Q: What stands out on this target, and what sets out to bind it?
A: A tryptophan on a helix, a broad aromatic surface that a binder's loops can rest against. It belongs to the ribosomal protein acetylating enzyme of Fructilactobacillus florum, and the binder is a nanobody, which grips with three loops called CDR1, CDR2 and CDR3. The structures and the binding outcomes here are all computed; none is measured in a laboratory.

Target sequence: MSPIKIDHELSLRLPDVASDAPALFAQLAASRTTIAKWLPWADQITSPEQEATFLRMSKQDRGLLLVITADQRPVGMVSFNRFMNEQREAEVGYWLGNQVTGRGIMHRSLQALCEYGFANYPLEKIWVKVAVDNVASNAVVRGAGFQLKTVKPQALELHGRFHDENWWLLQATDFKPKRVSEKG
Starting nanobody, the first current lead: QVQLQESGGGTVQPGGSLKLSCSAAPEFTFSFRTIGWFRQAPGQEREFVAGIYGNGGSTYYADSVKGRFTISRDNAMNAVYLQMNSVKAEDTAVYYCAAGRRPSEGWDERFYDYWGQGTQVTVSS

Co-folded model of the target and the binder:
Amino acid sequence: MSPIKIDHELSLRLPDVASDAPALFAQLAASRTTIAKWLPWADQITSPEQEATFLRMSKQDRGLLLVITADQRPVGMVSFNRFMNEQREAEVGYWLGNQVTGRGIMHRSLQALCEYGFANYPLEKIWVKVAVDNVASNAVVRGAGFQLKTVKPQALELHGRFHDENWWLLQATDFKPKRVSEKG
Amino acid sequence: QVQLQESGGGTVQPGGSLKLSCSAAPEFTFSFRTIGWFRQAPGQEREFVAGIYGNGGSTYYADSVKGRFTISRDNAMNAVYLQMNSVKAEDTAVYYCAAGRRPSEGWDERFYDYWGQGTQVTVSS
């Protein structure tokens, strides 16, 4: 796939393992405490080589894993983790380095991923599932145009504790992408 | 498509032992992933049994099997094992091996992207 250009400084693209693994690991390591609170796998990635291993594995996996670049630099990832093809649905995951939060990067990246998803896959619905207590992530998802559909009690176990989980929905019929080509 | 293969199922007496194995084709990166065992008895929902994740081989278990079952990983053999000791009638089920993409605990089926076909374990009195 060609890179998805969001604006002059922000894009989504497929990973280049050799160049992206060190850069993504640096972002992860600098932000580990914040990321690991909600994404426990972050504690298990302790070297650039382990990030490279994950990126290589993503080529074996079903889904779509994209690097978020800001000013040509990898700053995080956004992905379709699962395609539920019979239901025409997908589930999204993401993370962003702490040093680049507060700039609207993730909500723009989510919008671009969803636009790409609806245009290139037979999707009717896109889901994001977020722990109720993850205030920042819930704000990002709401700002990206998702609607809170349901709250699932005790649906997510993190660090030995169960958390209620918000299930956020974006429907194809409700999506109004900024980057759609105009005929006039 | 990746195929996980379970083996080692069979019939065992209450109080006995059985060892299940899970393997994948050599091109599948089996190490580093979270690998879990699930089981399903007839007429019941599939439930988590045991998992192993991370380079250090961190393990986690359902309360119903703690102290009786041990999960382990052999990276050289590209395999994961479930040692079942002191088995009970309620352990009778089809046992499934599953693999996820991230090295973290996964108690729920949604964290696992690849599944084996299952192997039957029958605890008969």
């Amino acid at each position: 796939m060609s890179p998805i250009k969001i604006d002059h400084e922000l894009s989504l693209r497929l990973p280049d393992v050799a160049s992206d693994a060190p850069a993504l690991f640096a972002q992860l390591a600098a932000s580990r405490t914040t990321i690991a609170k909600w994404l426990p796998w972050a504690d298990q990635i302790t070297s650039p080589e382990q990030e490279a291993t994950f990126l290589r594995m993503s080529k074996q996996d079903r889904g779509l894993l994209l690097v978020i670049t800001a000013d040509q630099r990898p700053v995080g990832m956004v992905s379709f983790n699962r395609f539920m093809n019979e239901q025409r649905e997908a589930e999204v995951g993401y993370w962003l380095g702490n040093q680049v939060t507060g700039r609207g990067i993730m909500h723009r990246s989510l919008q671009a991923l969803c636009e790409y998803g609806f245009a290139n896959y037979p999707l009717e619905k896109i889901w994001v599932k977020v722990a109720v207590d993850n205030v920042a992530s819930n704000a990002v998802v709401r700002g990206a145009g998702f609607q809170l559909k349901t709250v699932k009690p005790q649906a997510l176990e993190l660090h030995g504790r169960f958390h209620d989980e918000n299930w956020w929905l974006l429907q194809a019929t409700d999506f109004k992408p900024k980057r759609v080509s105009e005929k006039g | 498509q990746v195929q996980l293969q379970e083996s080692g199922g069979g019939t065992v007496q209450p109080g006995g032992s059985l060892k299940l194995s899970c393997s994948a084709a050599p091109e599948f990166t089996f190490s580093f992933r979270t690998i879990g065992w699930f089981r399903q008895a007839p007429g019941q929902e599939r439930e988590f049994v045991a998992g192993i994740y991370g380079n250090g081989g961190s393990t986690y278990y359902a309360d119903s099997v703690k102290g009786r079952f041990t999960i382990s990983r052999d990276n050289a053999m590209n395999a994961v094992y479930l040692q079942m000791n002191s088995v009970k009638a309620e352990d009778t089920a089809v046992y499934y091996c599953a693999a996820g993409r991230r090295p973290s605990e996964g108690w729920d089926e949604r964290f696992y992207d690849y599944w084996g076909q299952g192997t039957q374990v029958t605890v008969s009195s």

Q: How does the starting nanobody sit on the target?
A: Residues are counted straight along each chain. The tryptophan is the target's W41, and the binder's R102, P103 and S104, all in CDR3, pack against it. The binder's F32 and R33 in CDR1 cover the target's M57, with R33 also pairing with the target's acidic D61. Further along CDR3, the binder's R110 forms a salt bridge with the target's E165. Each mutant below is compared with the current lead of its moment.

Q: What happens with G54->T/R110->E? In the current lead, G54 in CDR2 lightly touches the target's Q44. R110 in CDR3 pairs with the target's E165 and hydrogen-bonds to the backbone of its A155, though the target's like-charged K129 is close.
A: The mutant is predicted to bind much more weakly, and the lead stays. The model finds no placement it trusts, so there are no new contacts to read. Glutamate probably repels E165 where arginine attracts it, but the pair of mutations doesn't show how much G54->T contributes.

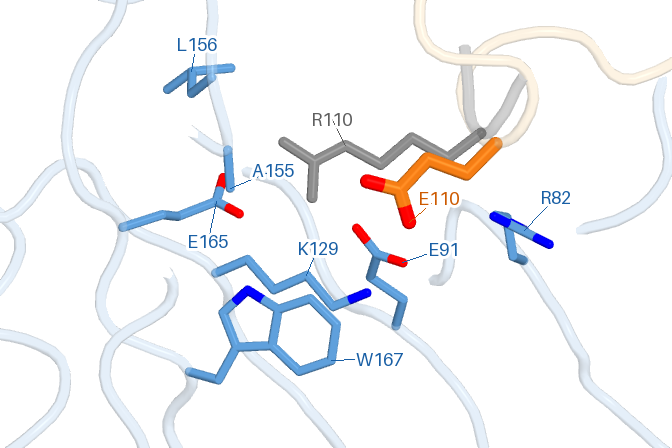
R110->E laid onto the earlier design's pose, with the old side chain in gray, the new one in orange and target residues including K129, A155 and E165 in blue. The close-ups each come from a single predicted structure, whose polar contacts are dashed; a bond that most other predictions lack is treated as absent in the text.

Q: And Y53->W/R110->N? Y53 in CDR2 packs on the target's Q44, while R110 has the contacts just described.
A: This mutant underperforms the current lead in silico and is set aside. W53 only grazes Q44, and N110 keeps just a hydrogen bond from its own backbone to the target's R82. The binder's W107 also loses its hydrogen bond to the target's E157. Asparagine has no charge to pair with E165, a likely part of the loss, though the two mutations are not separated.

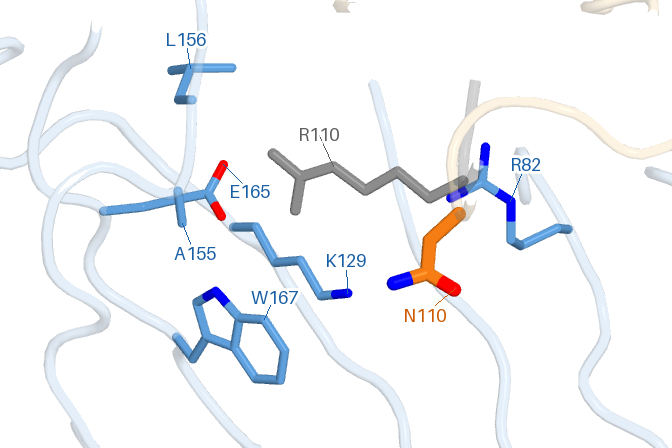
R110->N beside the target's R82, K129, A155 and E165.

Q: What does R101->M do? R101 in CDR3 packs on the target's D61 and N81, and its side chain hydrogen-bonds to the backbone of R62 and N81.
A: It is predicted to bind more weakly, so R101 stays in the lead. M101 packs on the target's F54 and D61 but makes no hydrogen bonds, and W107 again loses its bond to E157. Methionine's side chain is greasy and uncharged, which probably explains why it can't replace arginine's polar contacts.

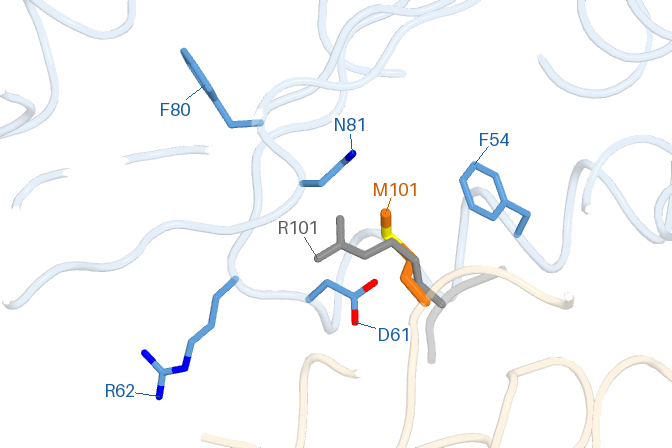
R101->M near the target's F54, D61, R62 and N81.

Q: What if G54->D is made alone? G54 in CDR2 makes only light contact with the target's Q44.
A: The predicted loss is large, and the lead is unchanged. No trustworthy placement emerges, so the contacts can't say why. One plausible reading is that a charged side chain is unwelcome where glycine has none at all.

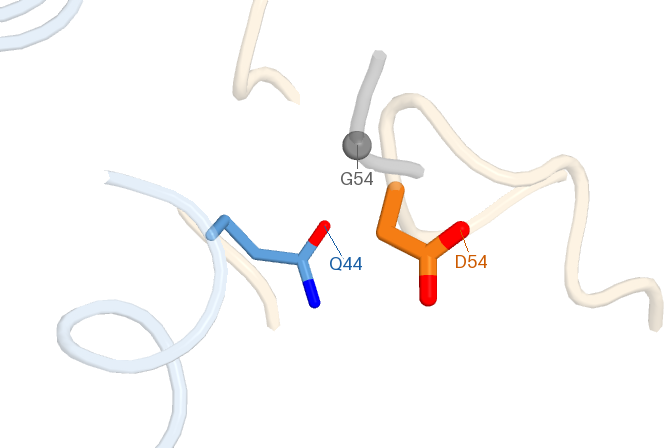
G54->D next to the target's Q44.

Q: How does Y53->R/D108->E fare? Y53 packs on the target's Q44, and D108 in CDR3 has no steady contact with the target.
A: It outperforms the current lead in silico and becomes the new lead, carrying both mutations forward. R53 forms a salt bridge with the target's E157, and E108 lightly touches A155. Elsewhere, the binder's N55 gains a hydrogen bond to the backbone of Q44 and its E105 pairs with the target's R82, while W107 loses its bond to E157. Opposite charges meeting at E157 probably help, but the share owed to D108->E is unknown.

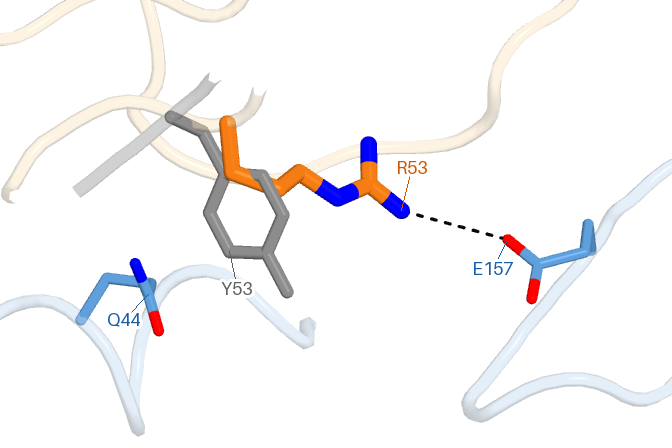
Y53->R near the target's Q44 and E157.

Q: What about P103->A? P103 in CDR3 packs on the target's W41 and Q44.
A: The mutant is predicted to bind far more weakly, and proline stays. The model offers no reliable placement to inspect. Alanine is smaller than proline, so it probably covers less of this surface.

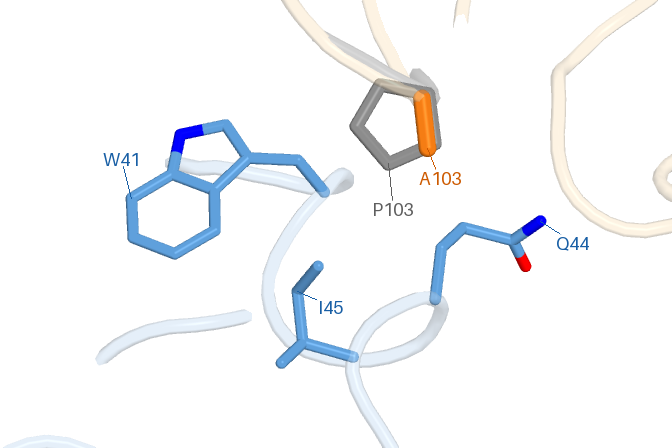
P103->A laid onto the earlier design's pose, near the target's W41, Q44 and I45.

Q: Then what does P103->F do at the same place, where proline touches W41 and Q44?
A: It also underperforms in silico, and the lead keeps P103. F103 still packs on W41 but no longer on Q44. The binder's R110 gains packing on the target's W167, while F32 loses F54 and S104 loses P40. An aromatic ring can stack well on tryptophan, yet phenylalanine is bulkier than proline and may disturb the neighbouring contacts.

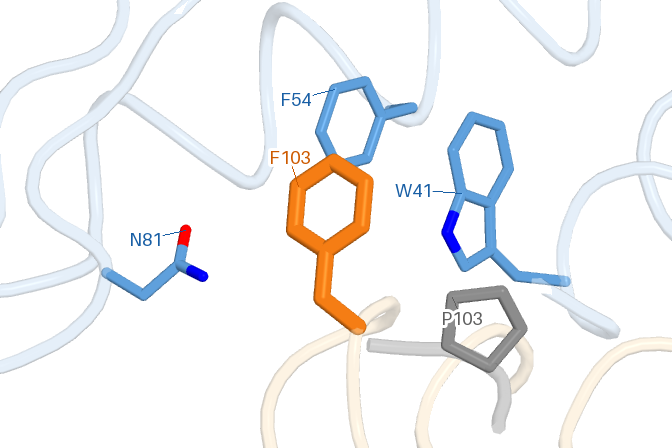
P103->F with the old binder laid onto the new pose, near the target's W41, F54 and N81.

Q: What follows from S31->G/S104->A? S31 in CDR1 has no steady target contact. S104 in CDR3 packs on the target's P40 and W41 and shares a backbone-to-backbone hydrogen bond with W41.
A: This mutant is predicted to bind more tightly, and both mutations enter the new lead. G31 still touches nothing steadily. A104 keeps its packing on P40 and W41, though the backbone bond is no longer seen. N55 now packs on the target's Q50, and E105 loses its salt bridge with R82. Alanine's small nonpolar side chain may suit the surface beside W41, but these contacts don't clearly explain the gain.

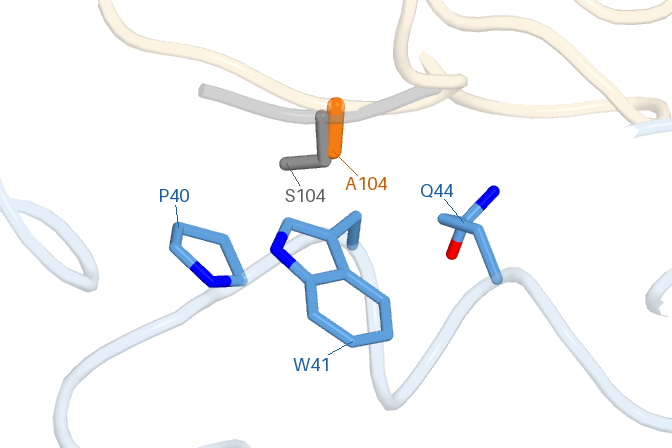
S104->A near the target's P40, W41 and Q44.

Q: What does R101->P/R110->Q change? R101 packs on D61 and N81 and hydrogen-bonds to the backbone of R62 and N81. R110 pairs with E165 and, through its own backbone, hydrogen-bonds to R82.
A: It falls far behind the current lead in silico and is dropped. No dependable placement is found. Both mutations remove a positive charge, and proline has no polar side chain to take over R101's hydrogen bonds, so a loss is unsurprising, but the blame can't be divided.

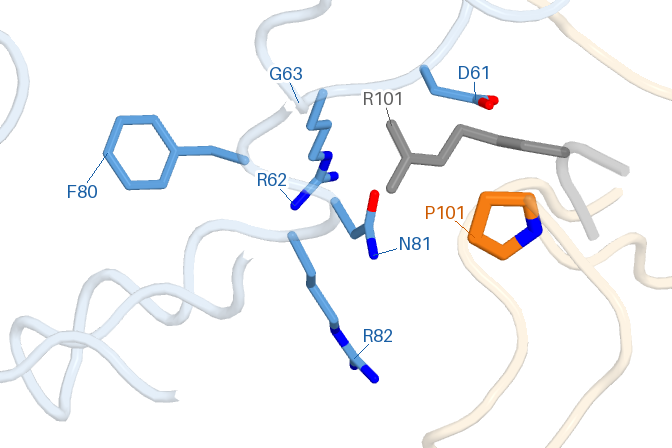
R101->P near the target's D61, R62, N81 and R82.

Q: And D113->I? D113, near the end of CDR3, forms a salt bridge with the target's R82.
A: The mutant outperforms the current lead in silico and replaces it. I113 packs on the target's D61, A104 regains its backbone bond with W41, and R110 packs on the target's R82 and K129. Giving up a salt bridge usually costs something, so the gain is not obvious. Perhaps it helps that isoleucine brings no negative charge near D61.

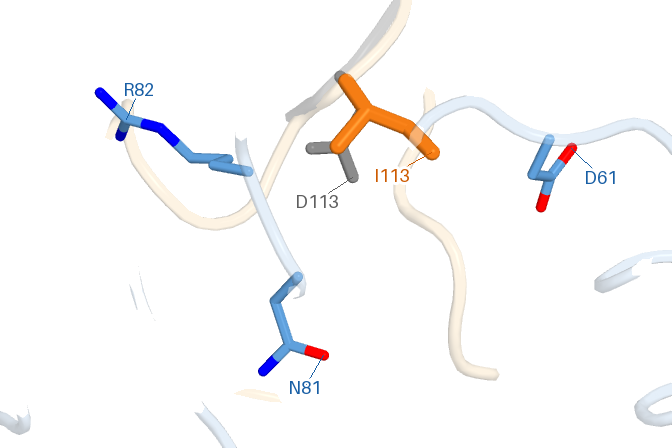
D113->I near the target's D61, N81 and R82.

Q: How does T29->N/E105->D compare? T29 in CDR1 packs on the target's M57, and E105 in CDR3 lightly touches P40.
A: It is predicted to bind about as well as the current lead, which stays as it is. N29 grazes T53 and M57, D105 grazes P40 and W41, and the binder's E108 now packs on A155. Both swaps are mild, since asparagine is polar like threonine and aspartate keeps glutamate's charge, which probably explains the small effect.

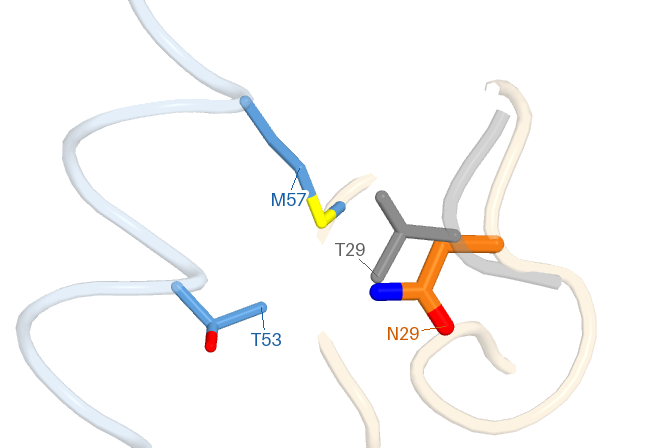
T29->N near the target's T53 and M57.

Q: What if R33->M/R101->L removes two arginines at once? R33 in CDR1 packs on M57 and forms a salt bridge with D61. R101 packs on N81 and hydrogen-bonds to its backbone.
A: The mutant is predicted to bind far more weakly, and the lead holds. M33 still packs on M57 but loses the salt bridge, while L101 packs on F54, M57, S58 and D61. The binder's F28 gains M57, but T29 loses it, A104 loses its backbone bond with W41, and Y114 loses its hydrogen bond to D61. Two uncharged side chains near the acidic D61 probably can't make up for the lost polar contacts.

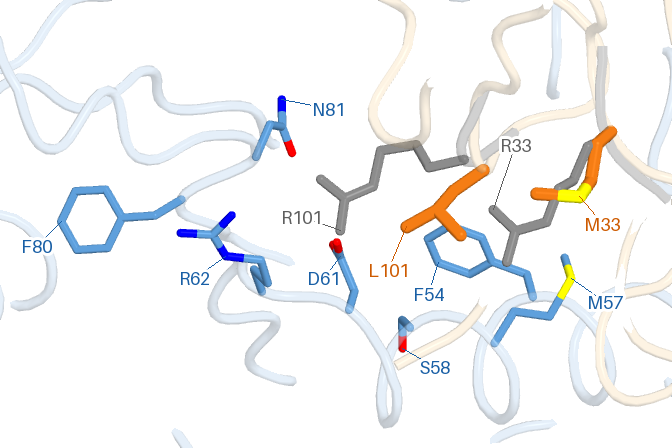
R33->M and R101->L near the target's M57, S58, D61 and N81.

Q: What does R102->I/G106->D do? R102 in CDR3 packs on the target's W41 and F54, while G106 lightly touches L156 and E157.
A: It does far worse than the lead in silico and is rejected. The whole placement shifts. I102 packs on F54, M57 and S58 and hydrogen-bonds to D61 through its backbone, but leaves W41, and D106 has no steady contact. P103 loses Q44 and I45, and A104 loses P40, while F32 gains Q44, Y60 gains F162 and R101 gains D61. Isoleucine is shorter than arginine, which may explain the lost cover on W41, but the role of G106->D is unclear.

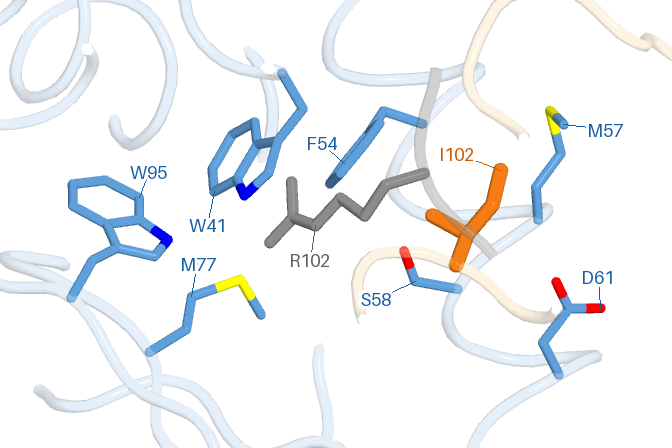
R102->I near the target's W41, F54, M57 and D61.

Q: How does G54->S/R101->T perform? G54 now hydrogen-bonds to Q44 through its backbone, and R101 packs on N81 and hydrogen-bonds to its backbone.
A: It is predicted to bind more weakly, so neither mutation is kept. S54 has no steady contact, and T101 only brushes F54, M57 and D61. E108 gains A155, R110 swaps packing on R82 for E91, and Y114 gains a hydrogen bond to the backbone of Q60. Threonine is much shorter than arginine, a likely part of the loss.

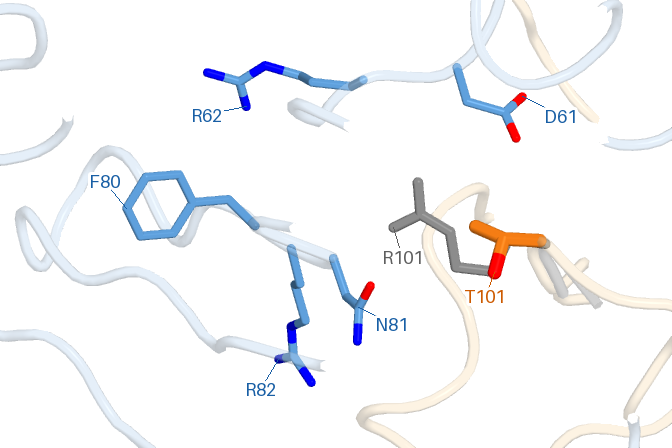
R101->T, from the mutant that also carries G54->S, near the target's D61, N81 and R82.

Q: And R101->T without the change at G54, starting from the same contacts with N81?
A: It too underperforms in silico, and R101 remains. T101 packs on D61 but no longer reaches N81. E108 gains A155, while A104 loses its backbone bond with W41 and I113 loses D61. The threonine is therefore enough to lower the prediction by itself, probably because it is short and uncharged.

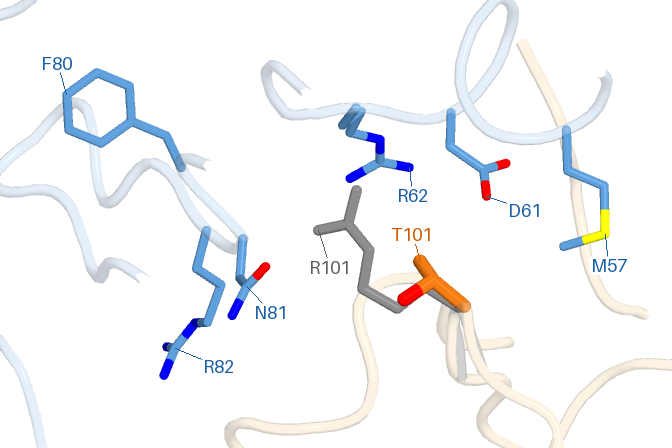
R101->T alone near the target's M57, D61, N81 and R82.

Q: Which design is the overall best?
A: The lead carrying Y53->R, D108->E, S31->G, S104->A and D113->I. It is predicted to bind far more tightly than the starting nanobody, with a confidently modelled interface, though real binding is unknown.

Final sequence: QVQLQESGGGTVQPGGSLKLSCSAAPEFTFGFRTIGWFRQAPGQEREFVAGIRGNGGSTYYADSVKGRFTISRDNAMNAVYLQMNSVKAEDTAVYYCAAGRRPAEGWEERFYIYWGQGTQVTVSS

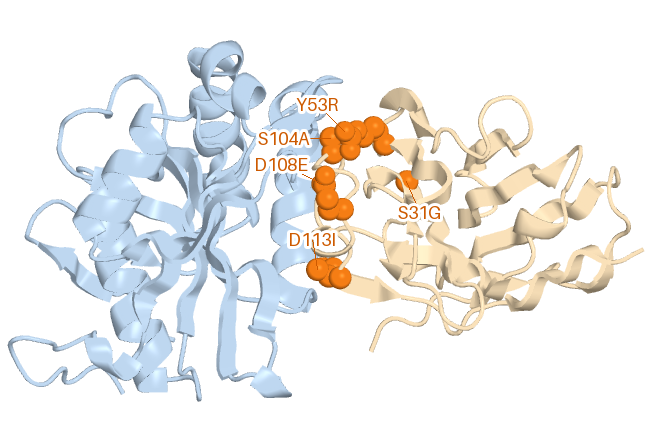
The whole final complex, with the target in pale blue, the binder in pale orange and the side chains that differ from the start as orange spheres.

Q: What does this target want from a binder?
A: The predictions favor a compact CDR3 surface on W41: proline at 103, where both alanine and phenylalanine do worse, a small residue such as alanine at 104, and probably arginine at 102. They favor a long, positive, hydrogen-bonding side chain at 101, reaching N81; methionine and threonine each lose ground alone, and leucine and proline appear only in losing pairs. Arginine at 110, facing E165, also looks valuable, though its replacements were only tried alongside other mutations. The same doubt applies to arginine at 33, which pairs with D61 and packs on M57.

In CDR2, arginine at 53 can meet E157, and glycine at 54 is best left alone: aspartate there is strongly disfavored, while threonine and serine appear only in losing pairs. At 113, a nonpolar isoleucine is favored over aspartate. Position 29 seems more forgiving. What to avoid is acid facing the target's E165, greasy or short replacements for R101, and any side chain added at G54.